Mutating a minibinder against a bacterial BON domain-containing protein

Target sequence: MVVGGAAGGGYYVGKDQRSVGQISDDTAITARINSHYLRDPDIKSRDIDVDTYQGVVTLHGTVPSTQALGRAIAIAKATKGVKQVVSKLSVAPGQ

Starting binder sequence: SDNEKVEKLLKLSKKIISAMSARPPTDKSLIEALDAIIGYVDIVKEIKDEEIKRRGEEKIVPFRKLLDAFLKRLKEAEKENQ

A model of the two together, with the target as the first chain:
Amino acid sequence: MVVGGAAGGGYYVGKDQRSVGQISDDTAITARINSHYLRDPDIKSRDIDVDTYQGVVTLHGTVPSTQALGRAIAIAKATKGVKQVVSKLSVAPGQ
Amino acid sequence: SDNEKVEKLLKLSKKIISAMSARPPTDKSLIEALDAIIGYVDIVKEIKDEEIKRRGEEKIVPFRKLLDAFLKRLKEAEKENQ
């Protein structure tokens, strides 16, 4: 008898292993953070990608200054439901 | 009551879809969609009947997909205007 299971490991399972409830919570977190960024005059929300997974927010992209960097992170950290913020943001002044 | 909450969820669902149908995609439409999604999730969390709550949560998956597509279109529209 051959014990199976491991032999099929070459297939990459889809990234999203969350329950529907977890997806719902994470979607609201993403929505809250993006809404805050859109309303902030010193943040270009389109330069920041917000990814939330099980309450962990990852921020990708660029901001124009270290002040904007600090504010973007602070907004995410203060947002309802956020457990942790991981910043992958870079500062790219001006042009 | 859960019945009143379901009525609110139906109204918010229409608002989400309507805002994400905007042509061209705009910041105003995005804000409206985001606020409606936030409101939707908050109401679902308050639903007491577990089956109604589960059904409400299931609708978030397609709403998230619509949001992701809308954000992509909005970013693409900005690139063309640069």

The site is mostly helical. The binder's helix 2 lies against target Ala28, Ala31, Ser35 and Leu38, and helix 3 against target Val20, Ile23, Ser24 and Thr27. Salt bridges reach target Asp25, Arg32, Arg39, Arg46 and Asp49. All structures and outcomes here are model predictions, plausible but never measured. Each mutant is compared with its parent, the best design so far.

Problem: Is I38Y/I60S/E78D a good or bad idea for binding?

Solution: A very bad idea, by prediction. The mutant finds no reliable pose, so its contacts are unknown. In the parent, binder Ile38 rests on target Ala31 and Arg32, and binder Ile60 on target Ser24 and Thr27. Tyrosine may crowd the first spot, and serine may underfill the second.

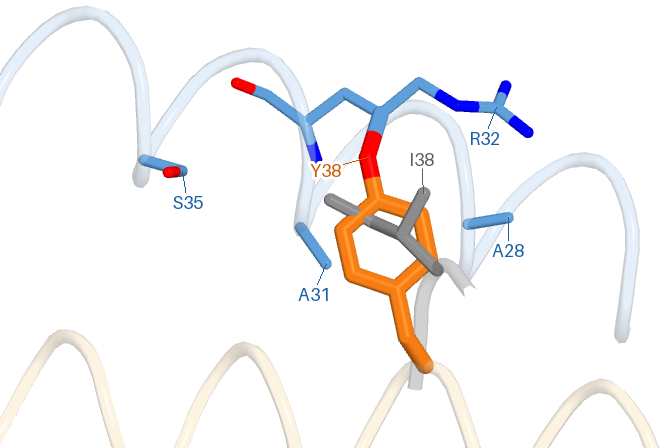
I38Y beside target Ala31 and Arg32, with the old side chain gray, the new one orange and the target blue. Each close-up shows one of several predicted models, with close polar atoms joined by dashes; the text follows the consensus of the predictions, so the two can differ.

Problem: What is the expected effect of E57N/R64F/E78I on binding?

Solution: It is expected to diminish binding greatly. Binder Asn57 gives up target Gly21 but hydrogen-bonds to Ser24, and binder Phe64 spreads from target Thr27 onto Gly10 and Thr30. Binder Ile78 still touches target Arg46 but cannot form a salt bridge, a loss that may outweigh the additions.

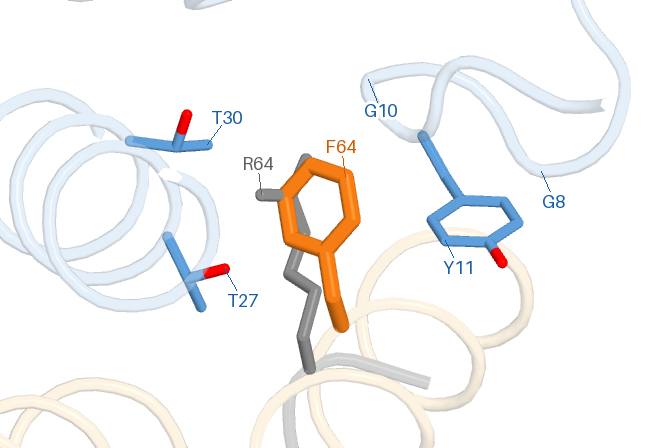
R64F near target Gly10, Thr27 and Thr30.

Problem: How does I31A/V61E/K75A affect complex formation?

Solution: Complex formation is predicted to be disfavoured. Binder Ala31 and Glu61 only graze target Leu38 and Ile23, which their predecessors covered, and binder Ala75 loses the bridge to target Asp49. A new contact between binder Val41 and target Ser24 apparently cannot compensate.

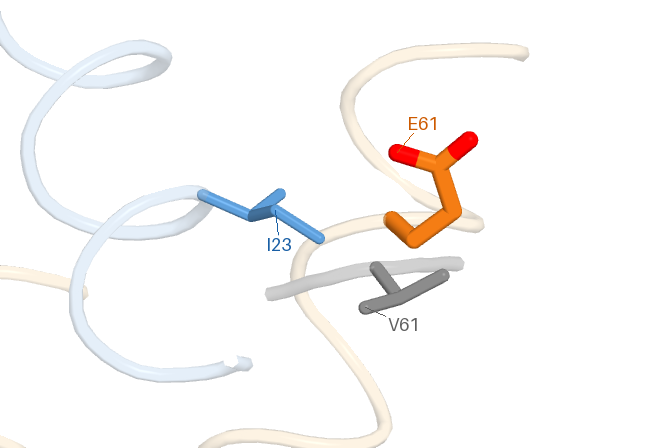
V61E beside target Ile23.

Problem: Good idea or bad idea: L34T/I38V/E78Y?

Solution: Bad idea; predicted binding drops sharply, and the pose changes. The smaller binder Thr34 and Val38 lose target Asn34 and Ala31, respectively. Binder Tyr78 leaves target Arg46 for Asn34, Leu38 and the Ser35 backbone. Less hydrophobic bulk and a missing charge could both unseat the binder.

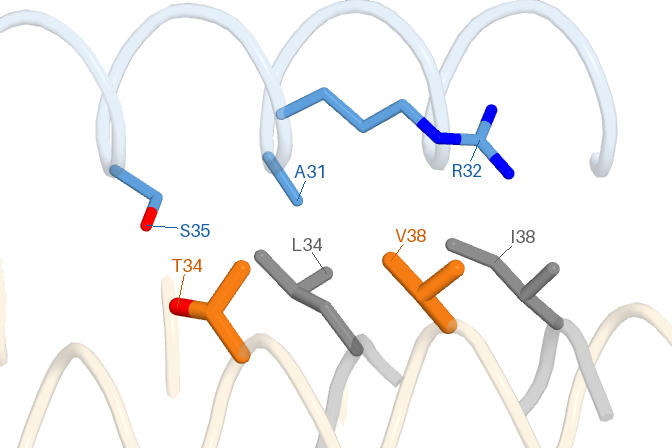
L34T/I38V near target Ala31, Arg32 and Ser35, with the old binder overlaid on the new pose.

Problem: Briefly, what should D27S/K45Y/E57Y do to binding?

Solution: It is expected to weaken binding severely. The salt bridges from binder Asp27 to target Arg46 and from binder Lys45 to target Asp25 vanish with their charges. Binder Tyr57 adds target Ser24 to Val20 and Gly21, seemingly a poor exchange.

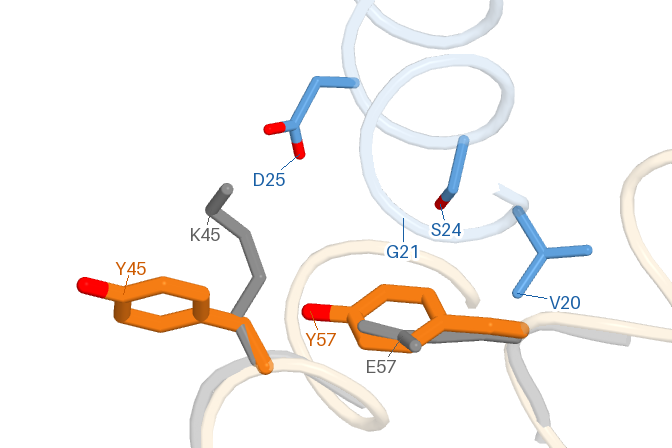
E57Y/K45Y with target Val20, Gly21, Ser24 and Asp25.

Problem: What is the outcome of E58K/I60T/L74F for complex formation?

Solution: The complex is predicted to be strongly disfavoured, with no dependable pose. The mutations reverse a charge beside target Val20, add polarity against target Ser24 and Thr27, and enlarge the leucine lying on target Arg46. Any could be responsible.

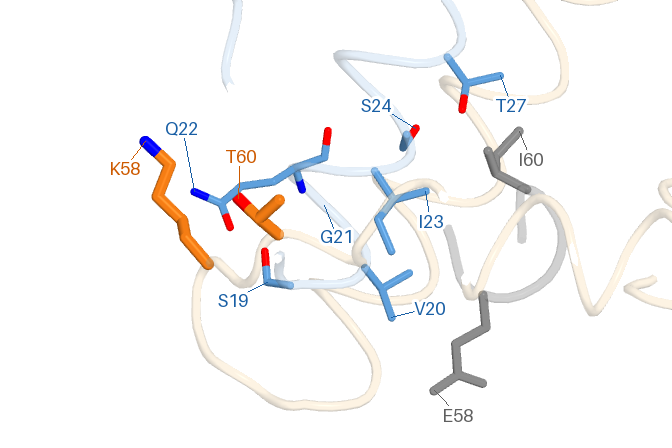
I60T/E58K near target Val20, Ser24 and Thr27, with the mutant overlaid on the parent's pose.

Problem: Is I38Q/E57D/R64H a good move or a bad one?

Solution: A bad one; predicted binding falls steeply, and the placement is uncertain. Binder Gln38 brings a polar amide where isoleucine covered target Ala31. The shorter binder Asp57 and His64 might fall short of target Val20 and Thr27.

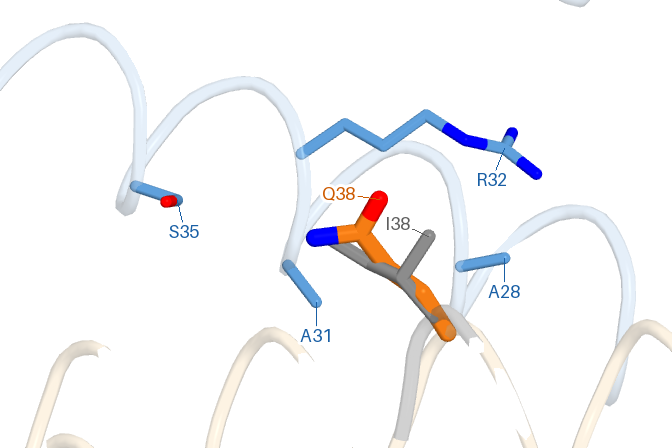
I38Q with target Ala28, Ala31, Arg32 and Ser35.

Problem: What effect on binding should we expect from D27E/I31Y/K75R?

Solution: Expect a large loss. Binder Glu27 trades the target Arg46 bridge for contact with Leu38, and binder Arg75 trades the target Asp49 bridge for a hydrogen bond to the Arg46 backbone. Binder Tyr31 extends from target Leu38 to Arg39, while binder Asp35 loses Arg39 and binder Leu74 loses Arg46. Keeping the charges does not keep their pairings, perhaps because larger side chains alter the geometry.

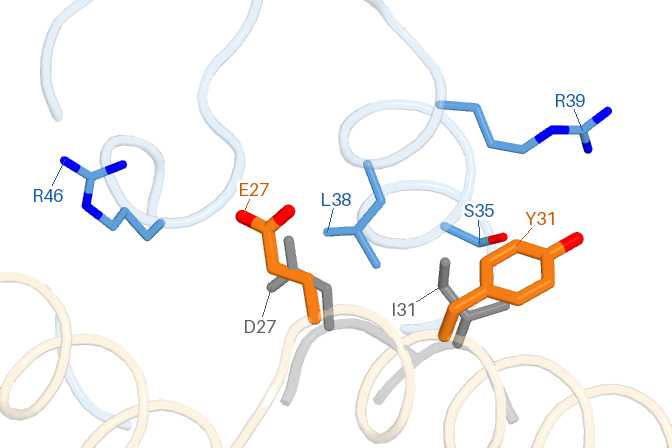
I31Y/D27E with target Leu38, Arg39 and Arg46.

Problem: How does complex formation respond to I31L/D35E/E78D?

Solution: It is predicted to be favoured, and this mutant becomes the parent. Binder Leu31 reaches target Ser35 and Arg39 as well as Leu38. Binder Glu35 and Asp78 preserve the bridges to target Arg39 and Arg46. Broader packing with intact charge pairs is a plausible cause, though no mutation is tested alone.

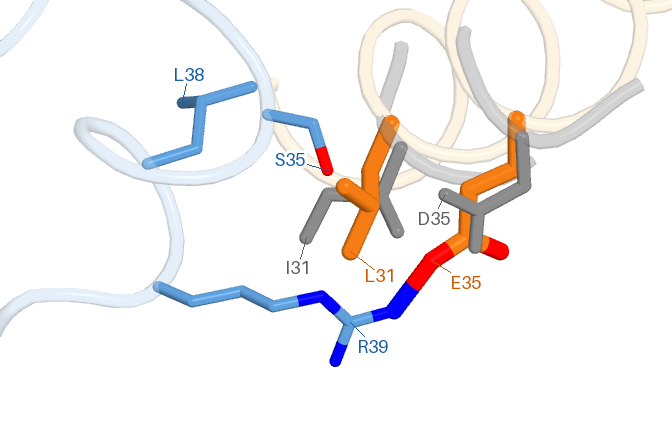
I31L/D35E with target Ser35, Leu38 and Arg39.

Problem: V41M/R64Q/K65L: good or bad for binding?

Solution: Bad; predicted affinity drops a long way. Binder Met41 adds target Ser24 to Ala28, binder Gln64 keeps target Thr27 and gains a hydrogen bond to it, and binder Leu65 newly meets target Tyr11. These contacts do not explain the decline.

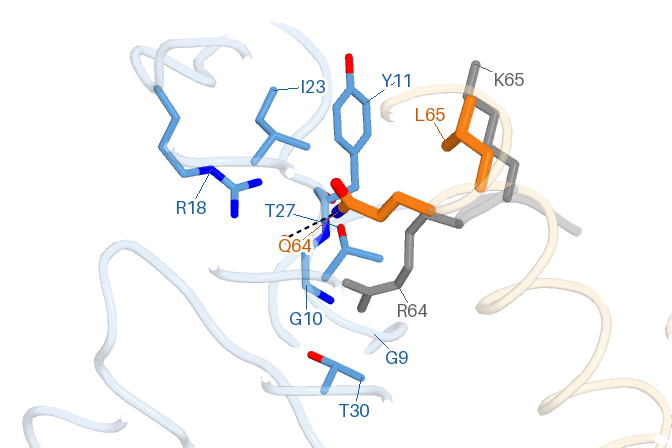
R64Q/K65L near target Tyr11 and Thr27.

Problem: In short, what is the expected effect of I37L/I38T/D78T?

Solution: Binding is expected to diminish greatly. Binder Leu37 and Val41 settle onto target Thr27 and Ser24, but binder Thr38 loses target Ala31 and binder Leu34 loses target Ser35. Binder Thr78 offers target Arg46 a hydrogen bond in place of a salt bridge. Thinner central packing and the lost charge probably cost more than is gained.

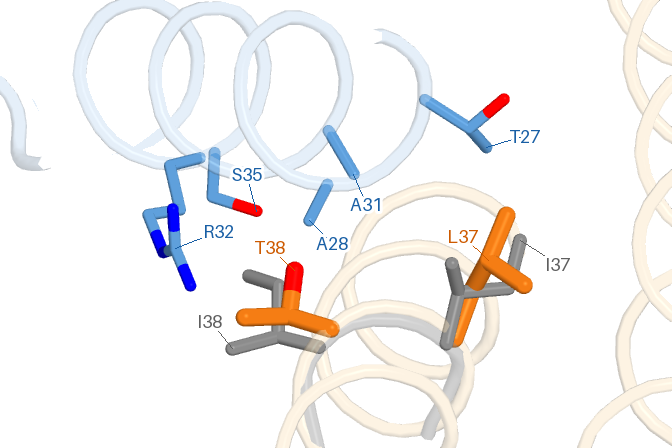
I38T/I37L with target Thr27, Ala31 and Arg32.

Problem: What does G39A/D78E/E80A do to complex formation?

Solution: It is predicted to leave it essentially unaffected, so the parent stays. Binder positions 39 and 80 make no lasting target contact either way. Binder Glu78 keeps target Arg46 and also pairs with Lys44, and binder Glu57 picks up target Gly21. Either acid seems to serve at 78.

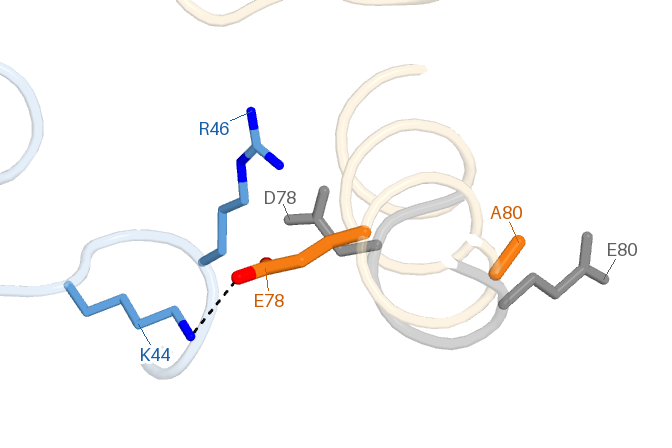
D78E/E80A with target Lys44 and Arg46.

Problem: Is K28A/E57Q/I60V a good idea or a bad one?

Solution: A good one; predicted affinity rises, and these mutations carry forward. Binder Gln57 lies against target Val20, Gly21 and Ser24, which the parent's glutamate only brushes. Binder Val60 retains target Ser24 and Thr27, binder Val41 gains Ser24, and binder position 28 remains out of contact. A neutral amide and a smaller hydrophobe may seat helix 3 more snugly, though their shares are unknown.

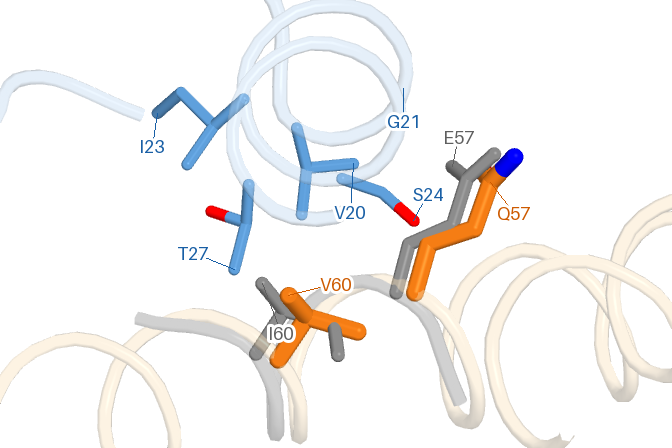
E57Q/I60V with target Val20, Gly21, Ser24 and Thr27.

Problem: What is D27S/D42G/R64E expected to do to binding?

Solution: It should diminish binding drastically, and no trustworthy pose is predicted. The mutations remove the binder acids paired with target Arg46 and Arg32, and reverse the charge over target Thr27. Glycine may also loosen helix 2.

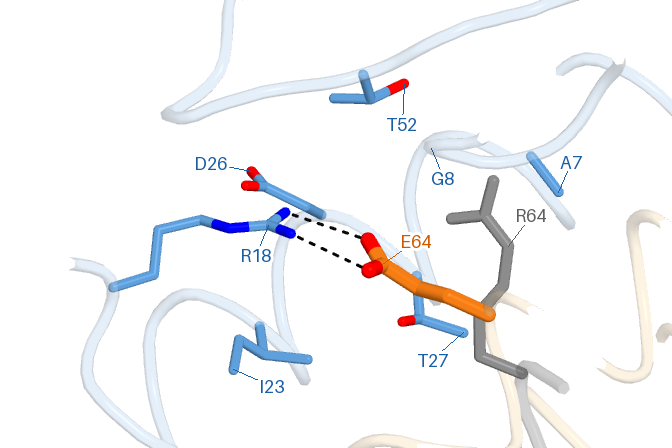
R64E near target Arg18, Asp26 and Thr27.

Problem: How does the complex fare with L31F/R64E/L74H?

Solution: Its formation is predicted to be heavily disfavoured, and the pose shifts. Binder Phe31 loses target Ser35, binder Glu64 leaves target Thr27 and just skims Arg18, and binder His74 leaves target Arg46. Binder Asp27, Glu35 and Gln57 also lose their links to target Arg46, Arg39 and Val20, suggesting that local misfits spread across the interface.

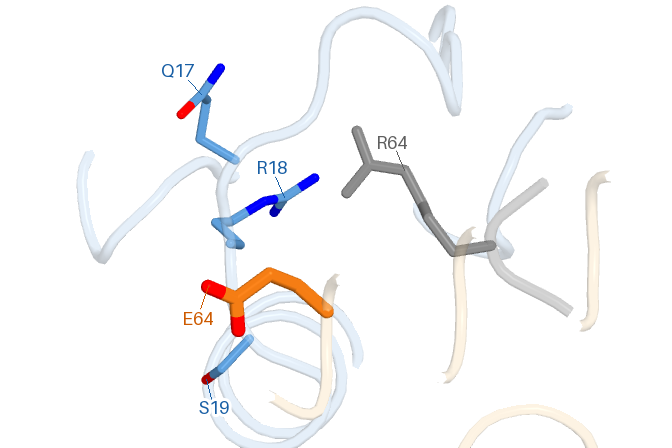
R64E near target Arg18, with the old binder overlaid on the new pose.

Problem: Good or bad for binding: A22V/D49S/D68T?

Solution: Neither, really; predicted binding holds steady and the parent is kept. Binder loop positions 22 and 49 stay clear of the target, and binder Thr68 gives up only a faint touch on target Gly8. Elsewhere, binder Lys75 meets target Arg46, and binder Arg64 nears the like-charged target Arg18, with little net effect.

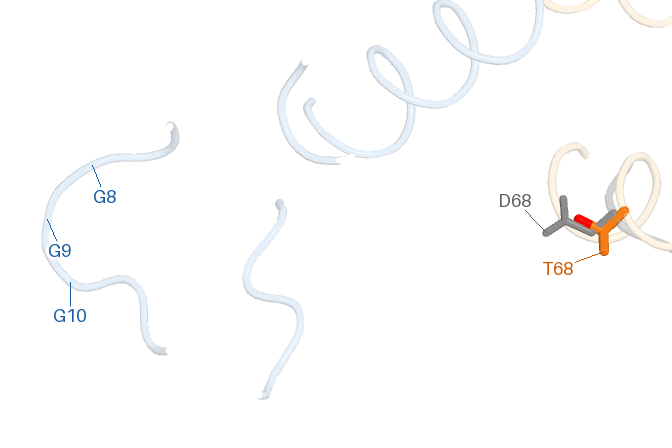
D68T near target Gly8, Gly9 and Gly10.

The best design combines I31L/D35E/E78D with K28A/E57Q/I60V. It has a confidently modelled interface and is predicted to bind better than the starting binder.

Final binder sequence: SDNEKVEKLLKLSKKIISAMSARPPTDASLLEALEAIIGYVDIVKEIKDEEIKRRGQEKVVPFRKLLDAFLKRLKEADKENQ

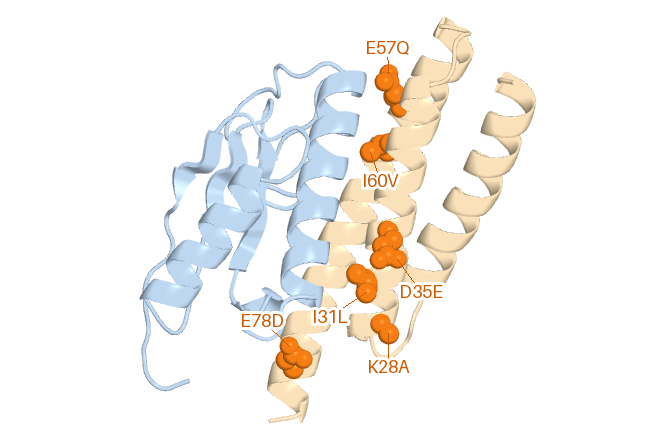
The final complex, with the target pale blue, the binder pale orange and side chains that differ from the start as orange spheres.

What does this target want? Mutations always come in groups, so preferences at single positions are inferences. The predictions favour aliphatic binder residues along the target helix: Leu30 and Leu31 at target Leu38, Leu34 and Ile38 at target Ala31, Val41 at target Ala28, Val60 at target Thr27 and Val61 at target Ile23. Neutral binder Gln57 suits the patch around target Val20 and Gly21.

They also favour complementary charges: binder Asp27 and an acid at 78 for target Arg46, an acid at 35 for target Arg39, binder Asp42 for target Arg32, and binder Lys45 and Lys75 for target Asp25 and Asp49.

The predictions argue against aromatics or alanine at binder position 31, polar residues at 60, and replacing binder Ile38, Arg64 or Leu74, since every such mutant fares worse. Extra contacts are no guarantee of improvement, especially when a salt bridge is lost to gain them.